# Side-chain edits in a nanobody designed against an ester cyclase

The target was an ester cyclase from *Neoroseomonas eburnea*.

Target sequence, possibly a single domain: MARIRAAFPDWREEIEEVVFEADRIVVRYVSTGTQDGPFLDRPPSGAKVRVDGISIFRIADGRIAEQWCLIDDLAFFQQIRQGAG

Starting nanobody, numbered sequentially rather than by an antibody scheme: QVKLEESGGGSVQTGGSLRLTCAASGRTSDLHIIGWFRQAPGKEREFVSGIFIVIGVIGYADSVKGRFTISRDNAKNTVDLQMNSLKPEDTAIYYCAASGFLGFMDFEEDYDYWGQGTQVTVSS

All structures and binding effects described here were computed, and would need experiments to confirm them.

## 1. Position 57 in CDR2

The first design put leucine in place of the binder's Val57, which rested against target Ile59 and Ile64. For this variant, the predicted strength of binding grew, and it became the incumbent, the best design so far. Leucine kept those contacts and also reached target Ile25 and Phe57, probably filling this hydrophobic patch more completely.

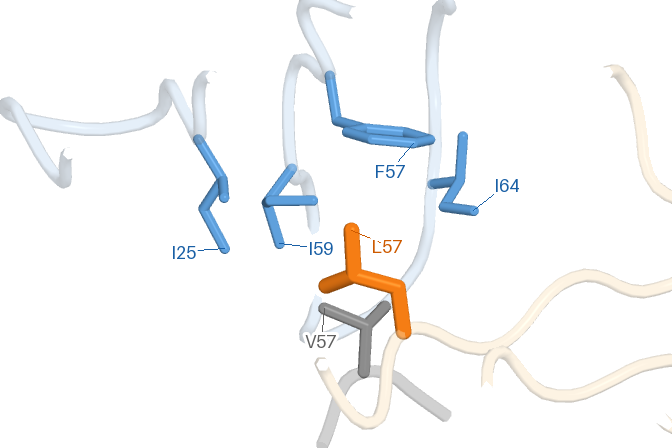
Leucine (orange) in place of Val57 (gray), with target Ile25, Phe57, Ile59 and Ile64 (blue). In every panel, a dashed line is a polar contact in that particular model; the text follows the consensus of the predictions, so the two can differ.

## 2. Positions 32 in CDR1 and 104 in CDR3

This design carried lysine in place of His32 and proline in place of Phe104. The histidine hydrogen-bonded to the backbone of target Glu13, while the phenylalanine lay against target Gln67 and Cys69. The result was predicted to be a far poorer binder than the incumbent. Lysine preserved the hydrogen bond, whereas proline only grazed Gln67. Lost packing may have contributed, but the edits were not separated.

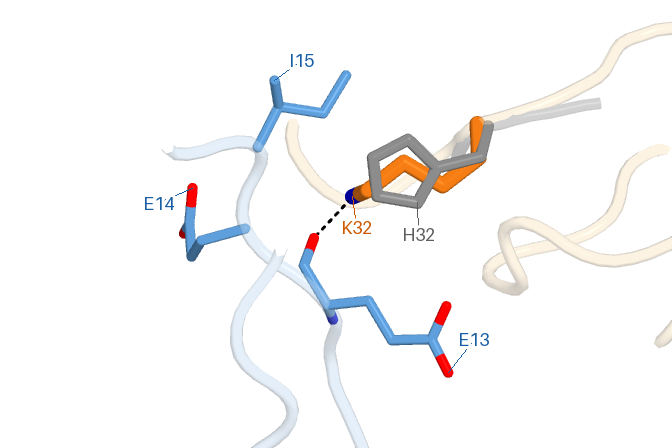
Lysine in place of His32, with target Glu13, Glu14 and Ile15.

## 3. Position 101 in CDR3

Methionine was put in place of Phe101, which touched target Ile4, Arg5, Trp11 and Glu13. With this edit, computed binding stayed about level, and the incumbent stood. Methionine lost only Arg5, suggesting that a flexible hydrophobic chain could do much of the ring's work.

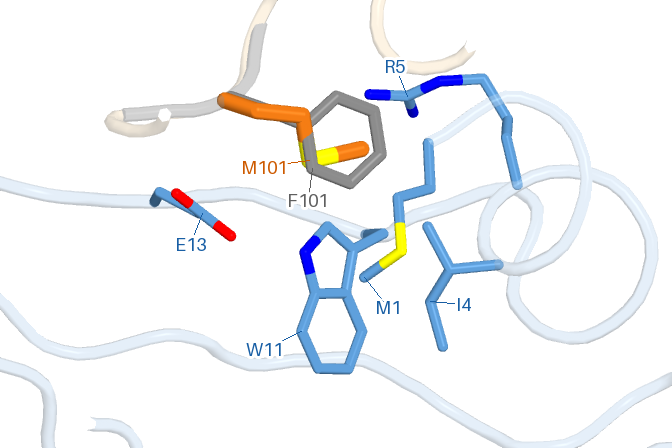
Methionine in place of Phe101, with target Met1, Ile4, Arg5, Trp11 and Glu13.

## 4. Position 102 in CDR3

Next came phenylalanine in place of Leu102, which contacted target Ile15 and Tyr29 and made a backbone hydrogen bond to Glu13. The modelled strength of binding rose, and the edit was carried forward. Phenylalanine retained these interactions, extended to target Val27 and Phe57, and added a backbone hydrogen bond to Tyr29. Its broad ring seemed well matched to this nonpolar surface of the target's strands.

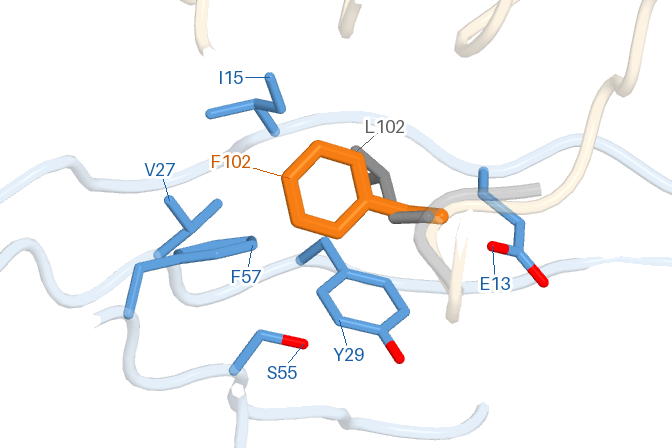
Phenylalanine in place of Leu102, with target Glu13, Ile15, Val27, Tyr29, Ser55 and Phe57.

## 5. Position 57 in CDR2

Glutamate was tried in place of Leu57, which nestled among target Ile25, Phe57, Ile59 and Ile64. This was expected to be a much poorer binder, and leucine stayed. Glutamate still met the isoleucines but lost Phe57, and probably paid heavily for bringing a charge out of water into hydrophobic surroundings.

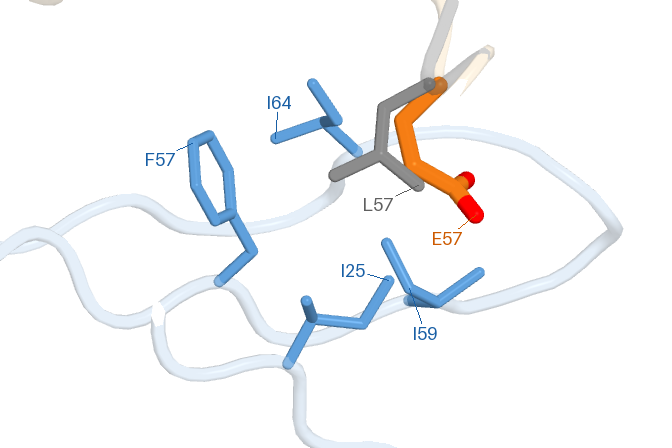
Glutamate in place of Leu57, with target Ile25, Phe57, Ile59 and Ile64.

## 6. Position 54 in CDR2

This design had lysine in place of Val54, which leaned on target Ile15. Predicted binding went up, and the design became the incumbent. Yet lysine hardly met Ile15, and the binder's Ile55 lost touch with target Phe57. The contacts did not explain the gain.

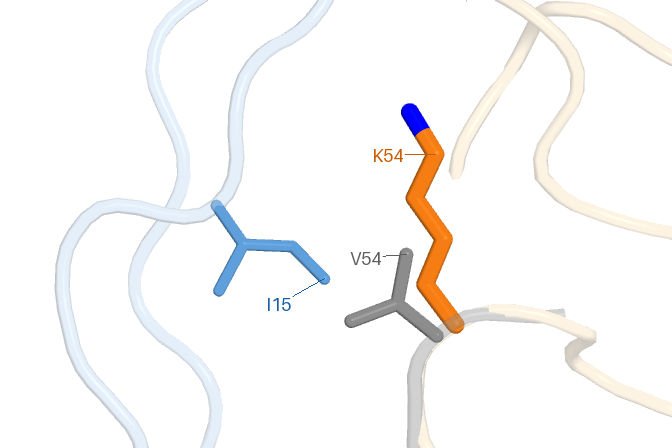
Lysine in place of Val54, with target Ile15.

## 7. Position 102 in CDR3

Isoleucine was put in place of Phe102, which covered target Ile15, Val27, Tyr29 and Phe57. For this variant, the computed strength of binding shrank sharply, and phenylalanine was retained. Isoleucine lost Ile15 and the hydrogen bond to Tyr29. The binder also shifted, drawing its Phe52 and Leu57 off target Phe57. Since leucine had also trailed phenylalanine, the site appeared to favor a large, flat side chain over hydrophobicity alone.

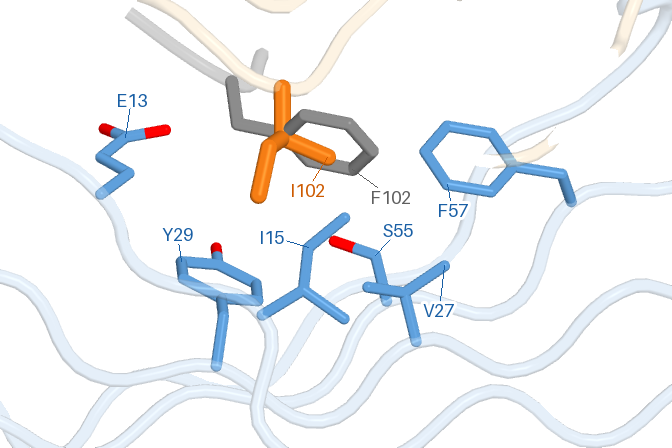
Isoleucine in place of Phe102, with target Glu13, Ile15, Val27, Tyr29, Ser55 and Phe57.

## 8. Position 32 in CDR1

The edit was tryptophan in place of His32, which sat against target Glu13 and Ile15. It gave what was predicted to be a far weaker binder, and was dropped. Tryptophan kept the hydrogen bond to Glu13 and added contact with target Glu14, but the binder's Phe102 lost Ile15. The larger ring may have disturbed neighboring packing.

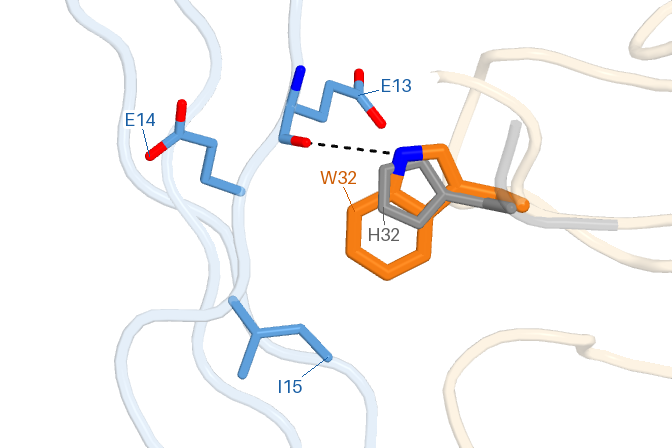
Tryptophan in place of His32, with target Glu13, Glu14 and Ile15.

## 9. Position 52 in CDR2

Leucine was tested in place of Phe52, which spanned target Phe57 and Ile64. Modelled binding went down, leaving the incumbent unchanged. Leucine held only Phe57, apparently lacking the reach to cover both residues.

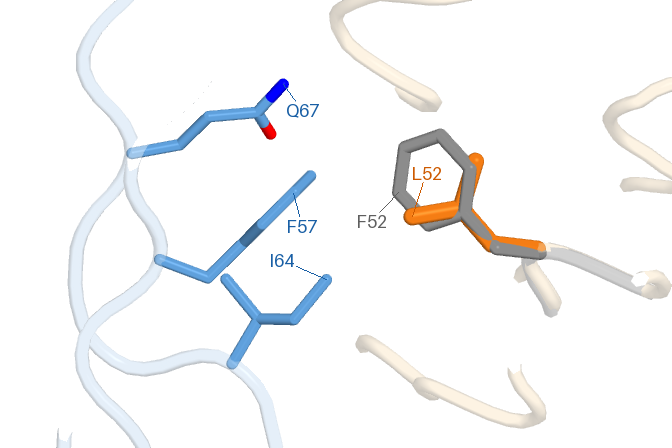
Leucine in place of Phe52, with target Phe57, Ile64 and Gln67.

## 10. Positions 57 in CDR2 and 107 in CDR3

This design combined phenylalanine in place of Leu57 with leucine in place of Phe107. Leu57 occupied the hydrophobic patch around target Ile59, while Phe107 had no lasting target contact. The predicted strength of binding fell steeply, and neither edit was kept. The new ring touched target Ile25 and Ile59 but missed Phe57 and Ile64, and Leu107 stayed clear of the target. The ring may have fitted badly, although an effect of Leu107 on the loop's shape could not be excluded.

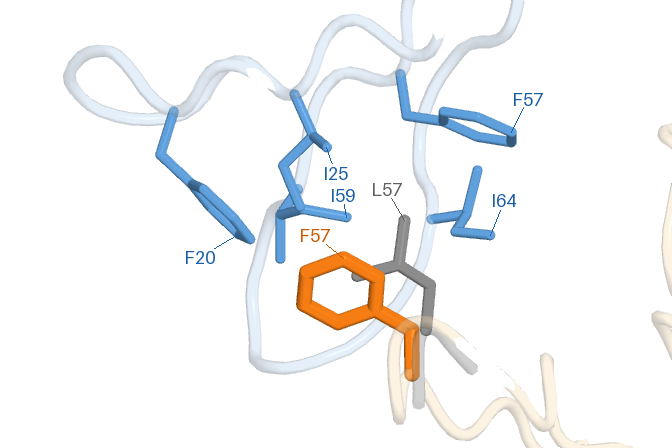
Phenylalanine in place of Leu57, with target Phe20, Ile25, Phe57, Ile59 and Ile64.

## 11. Position 103 in CDR3

Serine was put in place of Gly103, whose backbone hydrogen-bonded to target Gln67. The design was computed to be on par with the incumbent, which remained. The bond survived, and the small side chain apparently neither obstructed the target nor gripped it.

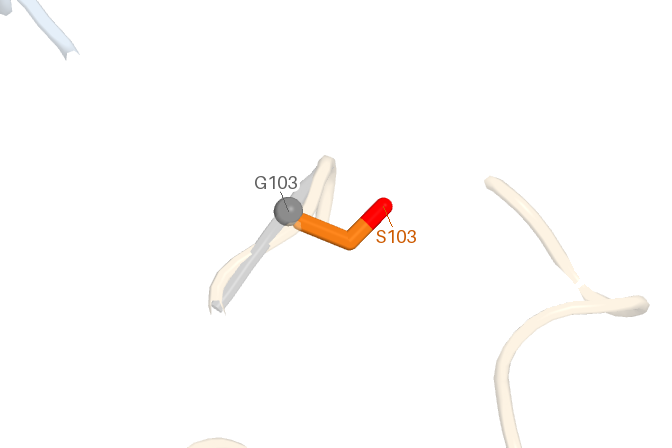
Serine in place of Gly103, with no target residue near enough to be drawn.

## 12. Position 104 in CDR3

Here asparagine stood in place of Phe104, which lay over target Gln67 and Cys69. Predicted binding dropped, and the edit was discarded. Asparagine left Cys69 and merely brushed Gln67, so the loss probably reflected the surface that the ring had covered.

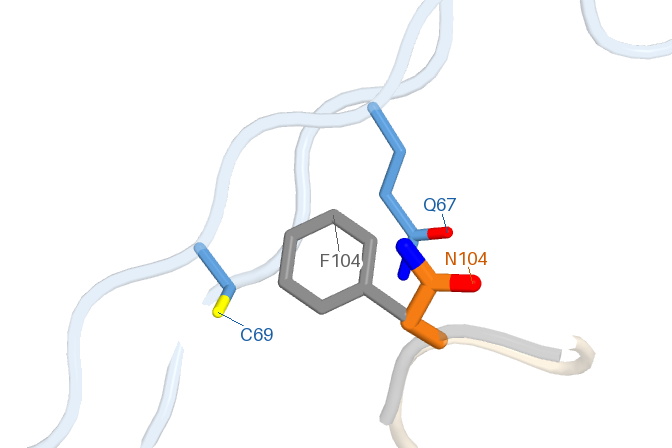
Asparagine in place of Phe104, with target Gln67 and Cys69.

## 13. Positions 101 and 104 in CDR3

Leucine in place of Phe101 was paired with aspartate in place of Phe104. The former ring touched target Ile4, Trp11 and Glu13, and the latter Gln67 and Cys69. For this variant, the expected strength of binding declined, and both rings were retained. Leucine lost Trp11, while aspartate scarcely reached Gln67. The result resembled that of asparagine at 104, but either edit could have contributed.

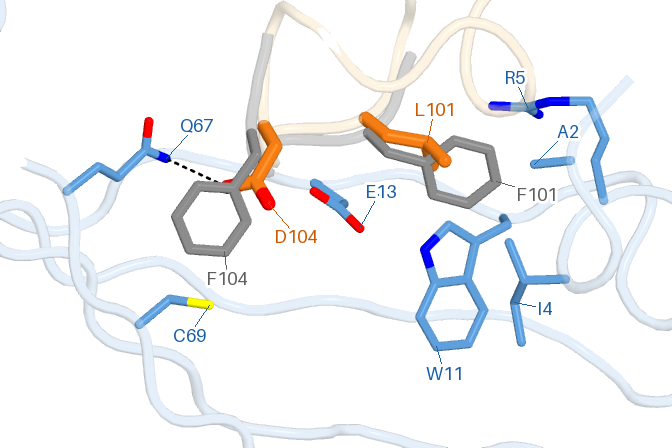
Leucine in place of Phe101 and aspartate in place of Phe104, with target residues including Ile4, Trp11, Glu13, Gln67 and Cys69.

## 14. Position 32 in CDR1

Tyrosine was tried in place of His32, the neighbor of target Glu13 and Ile15. This was modelled as a far poorer binder, and histidine stayed. Tyrosine kept histidine's contacts and added a hydrogen bond to the backbone of target Glu14, so the contacts left the loss unexplained. As with tryptophan, greater size was a possible cause.

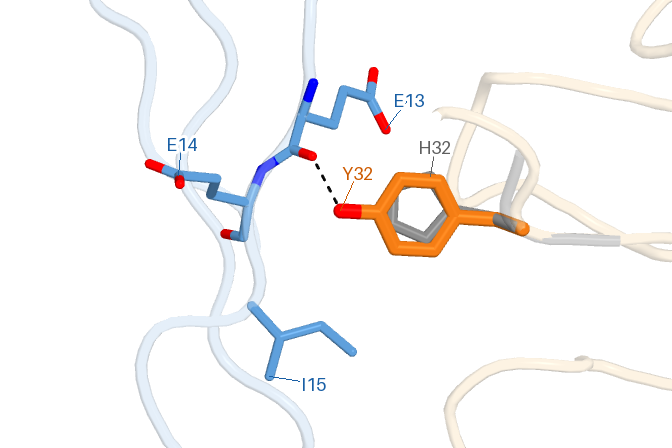
Tyrosine in place of His32, with target Glu13, Glu14 and Ile15.

## 15. Position 100 in CDR3

Glutamine was put in place of Gly100, which only skimmed target Arg5 and Glu13. Computed binding held about steady, and the edit was not adopted. Glutamine hydrogen-bonded to Arg5, but such a bond may merely have replaced one to water.

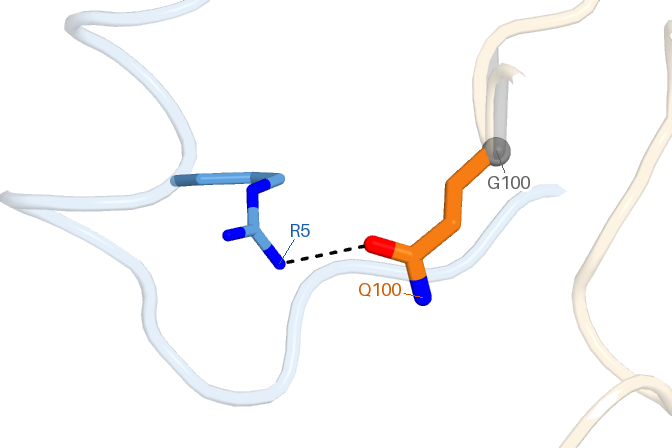
Glutamine in place of Gly100, with target Arg5.

## 16. Positions 100 and 103 in CDR3

This design carried isoleucine in place of Gly100 and phenylalanine in place of Gly103. The first glycine lay near target Arg5 and Glu13, and the second bonded through its backbone to Gln67. The predicted strength of binding increased, and both edits entered the incumbent. Isoleucine settled against target Arg5 and Trp11, while phenylalanine kept the backbone bond and reached Cys69 and Ile71. The binder's Tyr113 also gained a hydrogen bond to Arg5. Added nonpolar coverage was a plausible cause, though neither edit was tested alone.

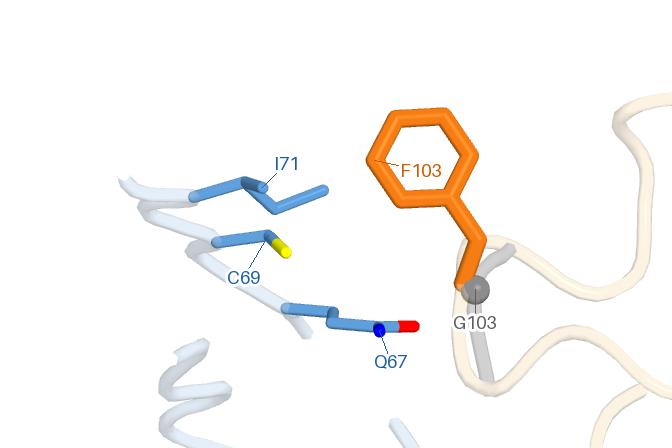
Phenylalanine in place of Gly103, with target Gln67, Cys69 and Ile71.

## 17. Position 58 in CDR2

Leucine was tested in place of Ile58, which touched target Arg63 and shared a backbone-to-backbone hydrogen bond with Ile64. The design was expected to bind about as well as the incumbent, which was kept. Leucine lost Arg63 but preserved the bond, suggesting that the main chain mattered more here.

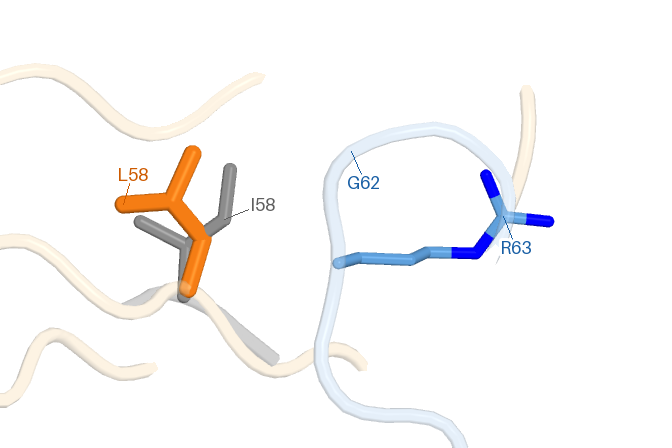
Leucine in place of Ile58, with target Gly62 and Arg63.

## 18. Position 57 in CDR2

Lysine was put in place of Leu57, which contacted target Ile25, Phe57, Ile59 and Ile64. Predicted binding went down, and leucine remained. Like glutamate, lysine kept the isoleucines and lost Phe57. Its long hydrocarbon stem may explain the milder penalty, but neither charge appeared to suit the patch.

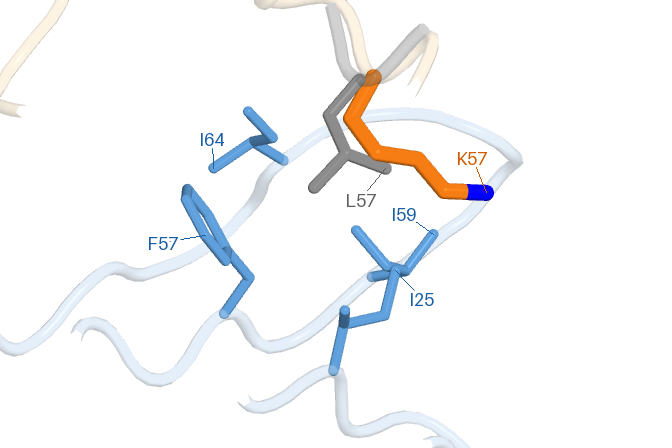
Lysine in place of Leu57, with target Ile25, Phe57, Ile59 and Ile64.

## The best design and the target's preferences

The best design was the sixteenth, carrying Lys54, Leu57, Ile100, Phe102 and Phe103. It was predicted to bind far better than the starting nanobody, with a confidently modelled interface.

Final sequence: QVKLEESGGGSVQTGGSLRLTCAASGRTSDLHIIGWFRQAPGKEREFVSGIFIKIGLIGYADSVKGRFTISRDNAKNTVDLQMNSLKPEDTAIYYCAASIFFFFMDFEEDYDYWGQGTQVTVSS

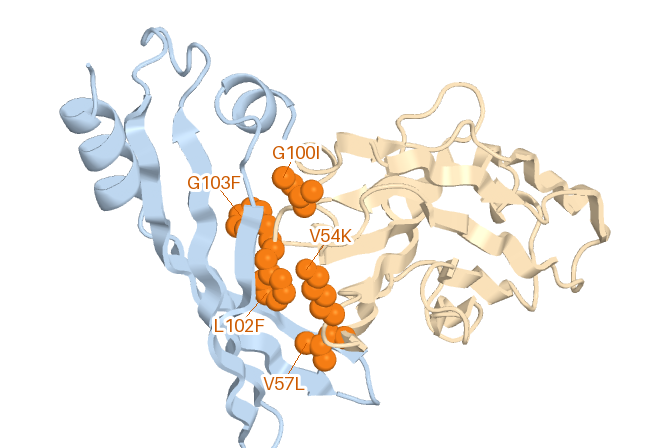
The final complex, with the target in pale blue, the binder in pale orange and side chains differing from the start as orange spheres.

The predictions favored hydrophobic side chains shaped to the target's strands. In CDR2, these were leucine at 57, among target Ile25, Phe57, Ile59 and Ile64, and phenylalanine at 52, bridging Phe57 and Ile64. In CDR3, they were phenylalanine at 102, over target Ile15, Val27, Tyr29 and Phe57, and at 104, over Gln67 and Cys69. Binder position 101 accepted phenylalanine or methionine beside target Ile4 and Trp11. Isoleucine at 100 and phenylalanine at 103 were favored as a pair, and lysine at 54 for no evident reason. Hydrogen bonds from the binder's backbone to target Glu13, Tyr29, Ile64 and Gln67 accompanied this packing.

The predictions argued against a charge at binder position 57, aliphatic side chains at 52 or 102, small polar ones at 104, and rings larger than histidine at 32. Additional hydrogen bonds did not by themselves ensure better predicted binding.